Researcher: The target is an EthD domain-containing protein from an unclassified Microbacterium: MAEQKRRGLLHVQMDIAPEHEDELNTWYWQEHLPERLAVPGFLSGRRFEIVDGGPPKYLAIYDLEDVSVLDSPEYQRLINPPDPRTKEIGRMLNTNIRRVYVEIPRLEA

The starting nanobody, numbered sequentially rather than by an antibody scheme, is: QVQLVESGGGLVQAGGSLRLSCAASRSDPNVRINGWYRQAPGKQRELVADIKILGRLEYADSVKGRFTIARDNAKNTAYLQMNSLKPEDTAVYYCNALYQIGDAWRLWGQGTQVTVSS

In silico complex, binder last:
């Protein structure tokens, strides 16, 4: 009996005071994103800034092989505990919205 | 600084029951309490019960059928119902949460002692 795998999505929105934006962006590109992409099942990661619709200003989207990647030992090691820099950045955030989704399968012809 | 607070531990006779509770020290929508671990003297911390990302409950083999994890989302509180306790269940029990700041990280409670006597 085959079970269809569904792609997962990790959606993270962040906002931070303007004086800390350079630190957030530097940390994200140099440390945070590479660290996440090294986890098996993190297929891609992209960052965006808002142009319309209001805060939060920053969005990160990660494509996941499936959402159970977030239960994996590799992912859990990164968050238990996170390094001190990640904790420091987290304390500076004004807004943090984290959502996990499963893809709705496309209908076949 | 958010902290997890466990309660409900204590001394109980073998065959008895205890119900552990875990709550955040202050209301915080970024704290999602997911699981219980335990550590006996001289041993490593081990999983007891966990609620996985898709809601599946996972239990250590040694507690299946005797322990039940539950979460009350309205109170942001997790519970561990422990029935048919055995002396080998003696340990410090820790709750664990996902703290959803930045991408996320794990928070641990200070622990509550459970002692099961013969």
């Amino acid at each position: 009996m085959a079970e269809q795998k569904r792609r997962g999505l990790l959606h993270v929105q962040m906002d931070i005071a303007p004086e800390h934006e350079d630190e957030l962006n530097t940390w994200y590109w140099q440390e945070h994103l590479p660290e996440r992409l090294a986890v098996p099942g993190f297929l891609s990661g992209r960052r965006f800034e808002i142009v319309d619709g209001g805060p939060p200003k920053y969005l990160a989207i990660y494509d996941l092989e499936d959402v159970s990647v977030l239960d994996s030992p590799e992912y859990q090691r990164l968050i238990n505990p996170p390094d001190p820099r990640t904790k420091e950045i987290g304390r500076m955030l004004n807004t943090n919205i984290r959502r996990v989704y499963v893809e709705i399968p496309r209908l076949e012809a | 600084q958010v902290q997890l607070v466990e309660s409900g531990g204590g001394l109980v006779q073998a065959g008895g029951s205890l119900r552990l509770s875990c709550a955040a020290s202050r209301s915080d929508p970024n704290v999602r309490i997911n699981g219980w671990y335990r550590q006996a003297p001289g041993k490593q911390r081990e999983l007891v019960a966990d609620i996985k990302i898709l809601g599946r409950l996972e239990y250590a083999d040694s507690v299946k059928g005797r322990f039940t994890i539950a979460r009350d989302n309205a109170k942001n509180t997790a519970y561990l119902q422990m029935n048919s306790l055995k002396p080998e269940d003696t340990a410090v029990y820790y709750c664990n949460a996902l703290y959803q700041i930045g991408d996320a990280w794990r928070l641990w409670g200070q622990g509550t002692q459970v002692t099961v006597s013969s």

Modeller: All structures and effects of sequence changes here are inferred by computation rather than measured.

Researcher: How does the K52->H + I53->L variant compare with the starting nanobody in affinity?

Modeller: It is predicted to fall far short. In the binder's CDR2, K52 rests against target D71, while I53 contacts target V67 and D71 and forms a backbone hydrogen bond to D71. The variant cannot be placed reliably on the target, and neither change can be blamed alone. The starting design remains the parent, the best so far, on which the next change is made.

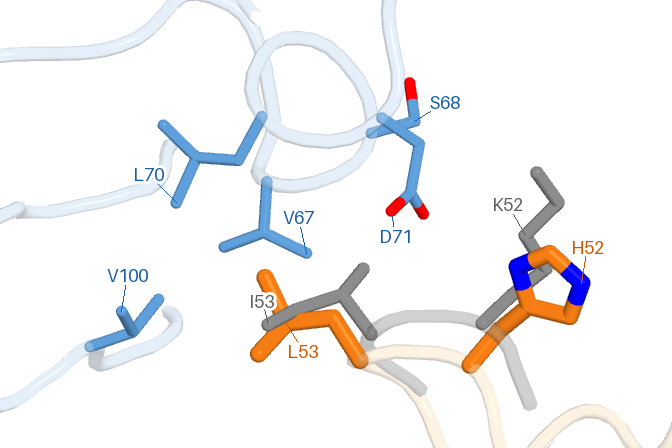
K52->H + I53->L, with old side chains in gray, new ones in orange, and target residues including V67 and D71 in blue. The close-ups each come from a single predicted structure, whose polar contacts are dashed; a bond that most other predictions lack is treated as absent in the text.

Researcher: D103->T: keep or toss, binding-wise?

Modeller: Either; predicted binding is about the same, so the parent stays. This CDR3 aspartate forms salt bridges with target R36 and R98, hydrogen bonds to Y75 and touches H32. Threonine gives up those polar bonds and lies against target W27, H32 and T86. The new packing may offset the lost charge pairing.

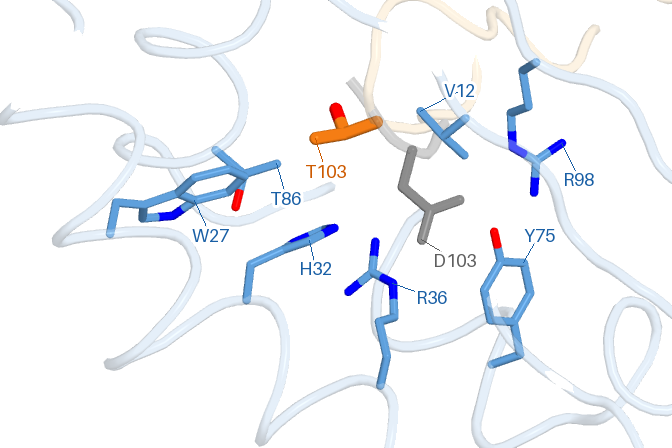
D103->T among target W27, H32, R36, Y75, T86 and R98.

Researcher: Claim: the Q100->M + I101->V variant and the parent bind about equally. True or false?

Modeller: False; the variant is predicted to bind better and becomes the parent. Both CDR3 positions keep their partners: 100 has a backbone hydrogen bond to target N96 and leans on R98, while 101 touches target G90. Methionine may suit the hydrocarbon stretch of the arginine side chain, but the contacts do not explain the gain or show which change supplies it.

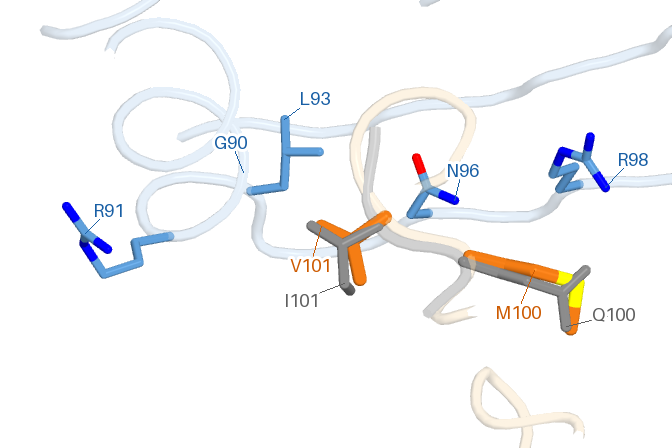
Q100->M + I101->V beside target G90, N96 and R98.

Researcher: In short, what is the expected effect of L54->F on binding?

Modeller: It is expected to diminish binding sharply, so leucine stays. L54 in CDR2 makes a hydrophobic contact with target V67. Phenylalanine is also hydrophobic, but larger and flatter, and may fit this parent poorly. With no dependable model of the new complex, that remains a guess.

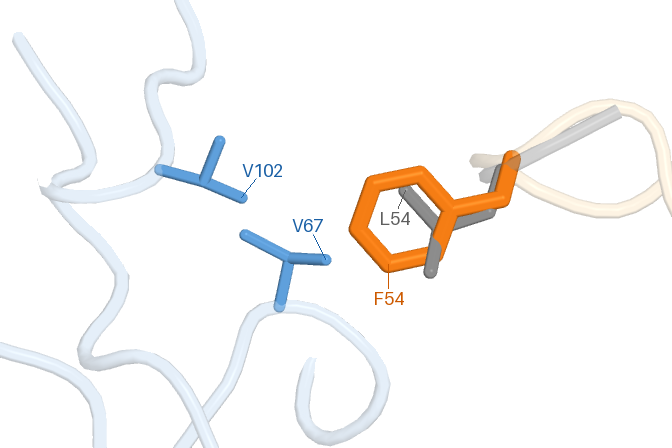
L54->F near the target's V67 and V102.

Researcher: Is the nanobody a worse binder after G102->N?

Modeller: Yes, far worse in the prediction, and the change is dropped. Binder G102 in CDR3 makes a backbone hydrogen bond to target N96. Asparagine preserves it and adds contact with target W27, so no lost contact explains the result. Perhaps its amide sheds water beside the aromatic ring without finding a hydrogen bond partner in return.

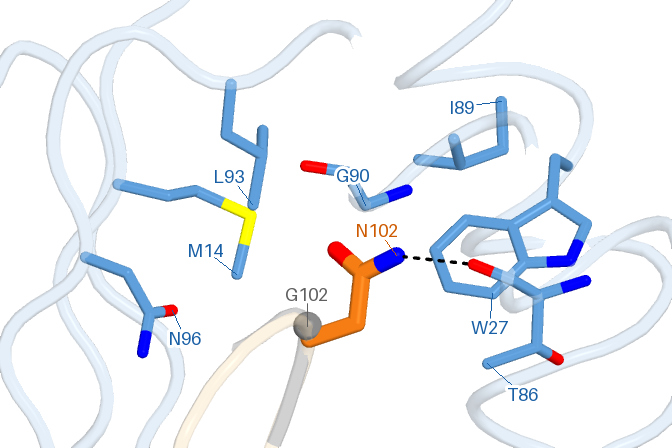
G102->N with target W27, T86 and N96.

Researcher: How does I53->V compare with the parent in affinity?

Modeller: It matches the parent closely in predicted affinity and is not adopted. Valine retains the contacts with target V67 and D71, including the backbone hydrogen bond, but no longer reaches target V100, which I53 touches in this parent. That reach seems dispensable when the side chain stays hydrophobic and beta-branched.

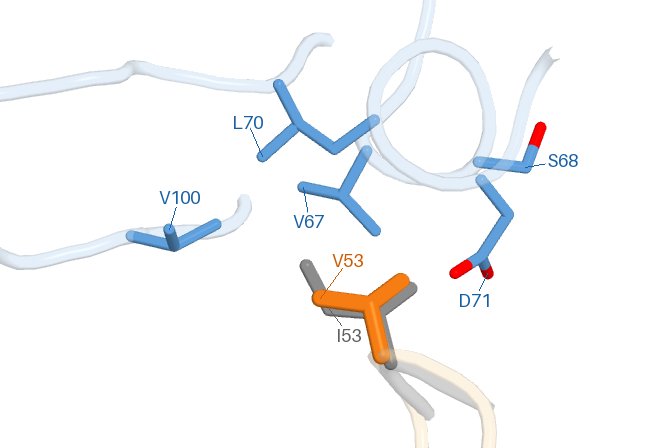
I53->V beside target V67, D71 and V100.

Researcher: L98->M: keep or toss?

Modeller: Toss; modelled binding worsens greatly. The binder's L98, in CDR3, only grazes target I79 and R98, and the variant has no trustworthy bound arrangement. Such light contact does not explain the loss. Leucine might instead support the loop's shape in a way that the more flexible methionine cannot.

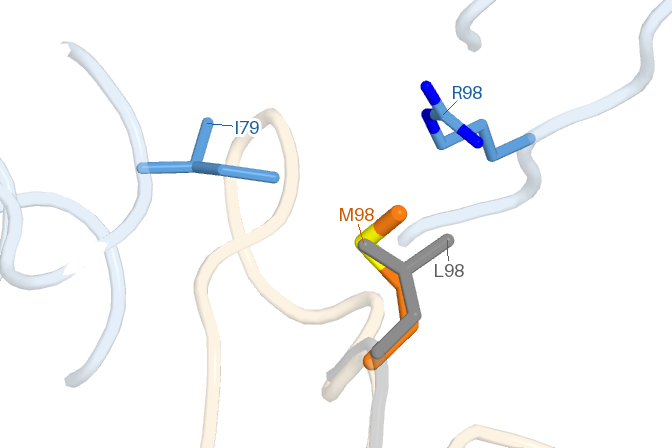
Binder L98->M near target I79 and R98.

Researcher: Claim: D103->N leaves binding about equal to the parent's. True or false?

Modeller: False; it is predicted to bind much worse, so aspartate stays. Asparagine has a similar shape but lacks the charge that pairs with target R36 and R98, and where this variant sits is uncertain. Charge alone cannot be the explanation, since neutral threonine is tolerated. Asparagine may lose the salt bridges without gaining threonine's alternative packing.

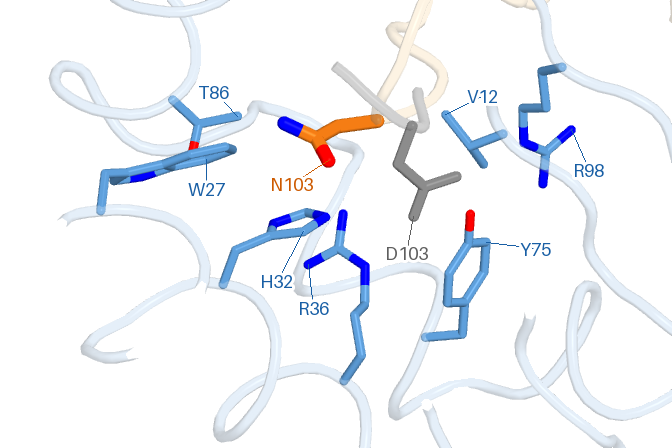
D103->N among target H32, R36, Y75 and R98.

Researcher: Briefly, what should R106->T do to binding?

Modeller: It is expected to have little effect, and the parent is retained. R106 in CDR3 hydrogen bonds to target Q76, lies along I79 and N80, and pairs its backbone with that of I79. Threonine loses the Q76 bond but keeps the backbone pairing and N80 contact, adding another hydrogen bond to the I79 backbone. A long, positive side chain appears unnecessary here.

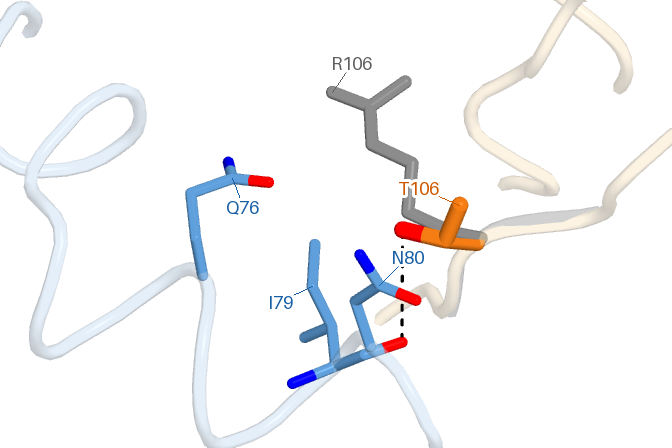
R106->T alongside target Q76, I79 and N80.

Researcher: Does D103->E make this a worse binder than the parent?

Modeller: Yes, predicted binding is weaker, and the change is set aside. The longer glutamate keeps the salt bridge to target R36, reaches V12 and M14, and hydrogen bonds to Y28, H32 and Y62. However, it loses the bonds to target R98 and Y75. Binder V101 also leaves target G90, and binder W105 leaves target T86, suggesting that the extra length displaces the loop.

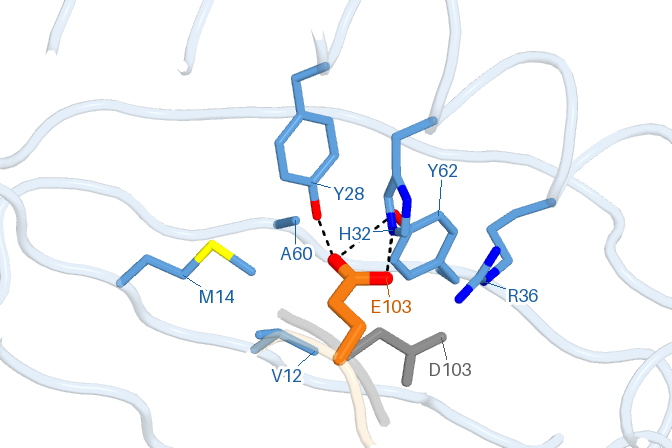
D103->E among target V12, M14, Y28, H32, R36 and Y62.

Researcher: Where does I53->N stand against the parent in affinity?

Modeller: It falls far short in the prediction, so isoleucine stays. I53 sits against target V67, D71 and V100, whereas the variant's contacts cannot be assigned with confidence. A polar amide is probably a poor partner for the two target valines.

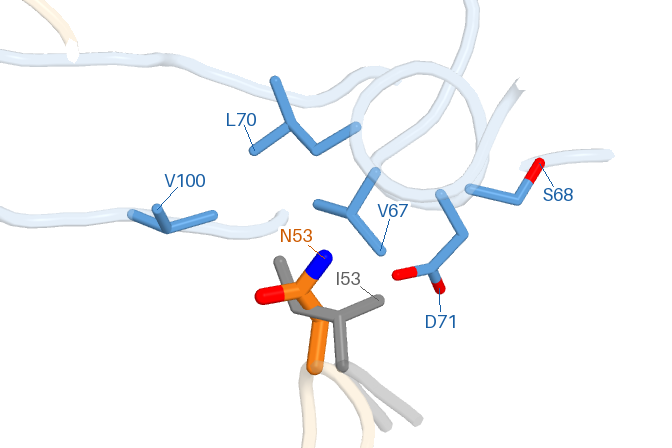
I53->N near target V67, D71 and V100.

Researcher: G102->S + W105->V: keep or toss?

Modeller: Toss; computed binding is far weaker. In the parent's CDR3, G102 bonds through its backbone to target N96, and W105 spreads across target I79, P82, T86, K87 and G90. Valine could hardly cover that surface, and serine adds a polar group where asparagine fares badly. Either could hurt, but the changes come together and no reliable complex emerges.

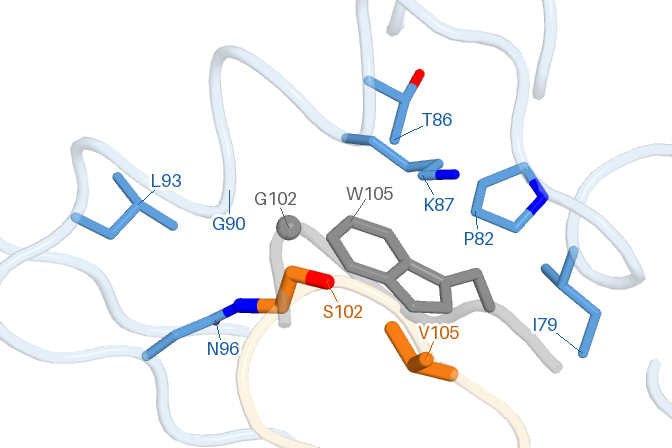
G102->S + W105->V with target I79, P82, T86, K87, G90 and N96.

Researcher: Claim: the W105->M variant binds about as well as the parent. True or false?

Modeller: False; it is predicted to bind worse and is not kept. Methionine still meets target P82 and K87 but loses I79, T86 and G90. A slender hydrophobic chain seems an incomplete substitute for a broad, rigid ring.

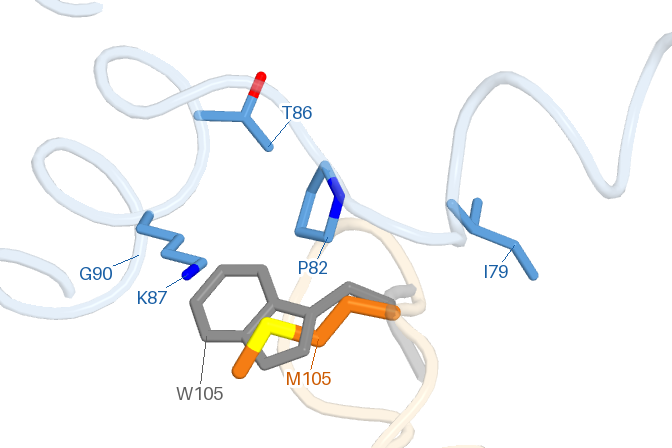
W105->M beside target I79, P82, T86, K87 and G90.

Researcher: What is the expected effect of W105->Y?

Modeller: It is expected to enhance binding, and this variant becomes the parent. Tyrosine gives up target T86 and G90 but holds P82, K87 and, unlike methionine, I79. Binder G102 also gains a backbone hydrogen bond to target H32. The smaller aromatic ring may preserve the useful packing while letting the loop settle differently.

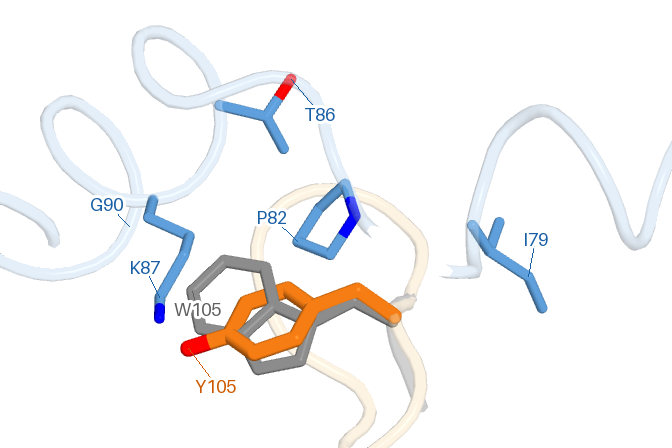
W105->Y with target I79, P82, T86, K87 and G90.

Researcher: Is the nanobody a worse binder after G102->V?

Modeller: No, it is predicted to bind better, and the change is carried forward. The backbone hydrogen bond to target N96 survives, while the one to H32 gives way to packing against target W27, H32 and T86. Valine plausibly fills space that glycine leaves empty. Asparagine also reaches target W27, so nonpolar character may be the difference, although those trials have different parents.

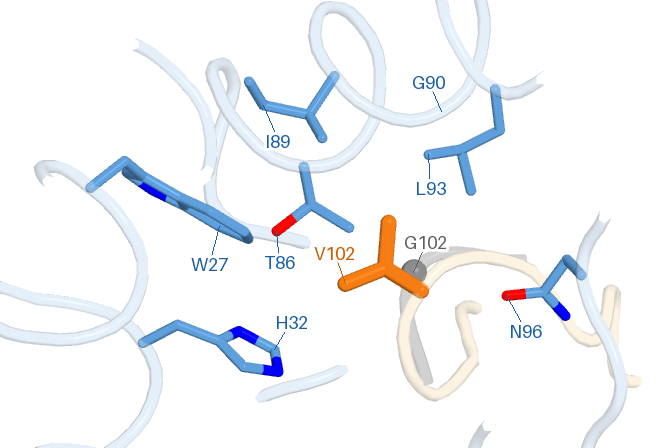
Binder G102->V among target W27, H32, T86 and N96.

Researcher: How does R106->G compare with the parent in affinity?

Modeller: It is predicted to fall short, so arginine stays. Glycine maintains the backbone pairing with target I79 but loses the Q76 hydrogen bond and the packing against I79 and N80. Binder framework residue W108 also stops resting on target N80. Since threonine is tolerated, some side chain may be needed to provide contact or restrain the backbone.

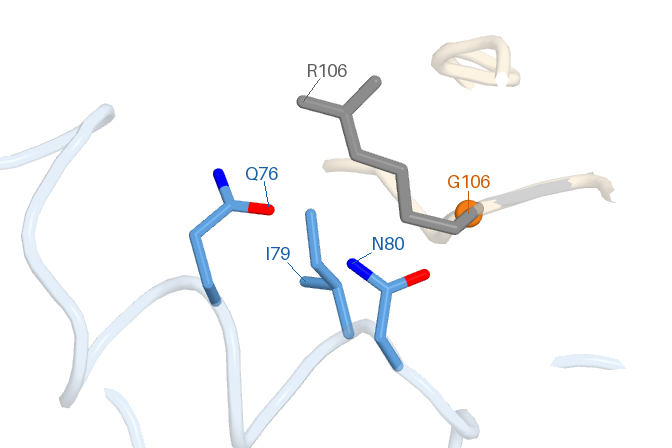
R106->G alongside target Q76, I79 and N80.

Researcher: L54->F + D103->E: keep or toss?

Modeller: Toss; predicted binding worsens. F54 keeps target V67 and adds the target's own V102. E103 this time retains the bonds to target R36, R98 and Y75 and reaches L10, while binder A104 gains a backbone hydrogen bond to target R36. These added contacts do not explain the decline, though each change is also unfavorable alone in an earlier parent.

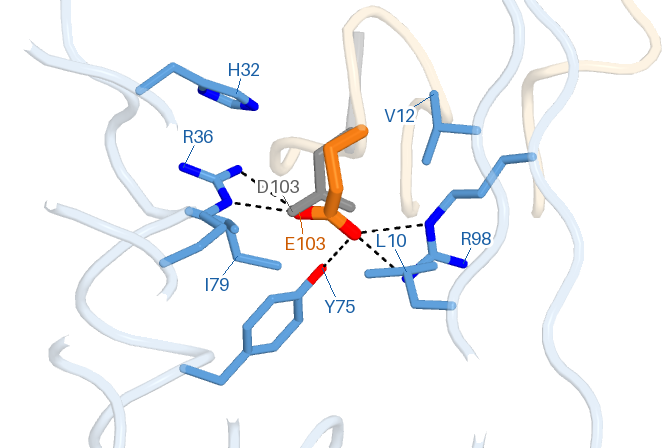
The D103->E change among target L10, R36, Y75 and R98.

Researcher: Which design is best overall?

Modeller: The one carrying Q100->M + I101->V + G102->V + W105->Y, predicted to bind far better than the start: QVQLVESGGGLVQAGGSLRLSCAASRSDPNVRINGWYRQAPGKQRELVADIKILGRLEYADSVKGRFTIARDNAKNTAYLQMNSLKPEDTAVYYCNALYMVVDAYRLWGQGTQVTVSS

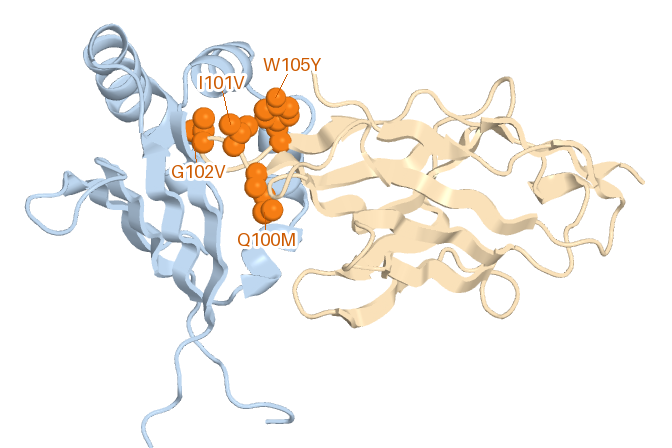
The final complex, with the target pale blue, the binder pale orange and side chains that differ from the start as orange spheres.

Researcher: What does this target want from a binder?

Modeller: The predictions favor an interface carried mainly by CDR3, with backbone hydrogen bonds from binder 100 and 102 to target N96, from 103 to target R98, and from 106 to target I79. They favor a compact nonpolar valine at 102 and an aromatic ring at 105, preferably tyrosine. Aspartate at 103 pairs with target R36 and R98, though threonine does about as well in the starting design. Binder M100 and V101 are favored as a pair, and 106 accepts arginine or threonine.

In CDR2, they favor aliphatic side chains against target V67: isoleucine or valine at 53 and leucine at 54. On the binder, they argue against asparagine at 53, 102 or 103, phenylalanine at 54, methionine at 98 or 105, glutamate at 103 and glycine at 106, even where the replacement touches more of the target.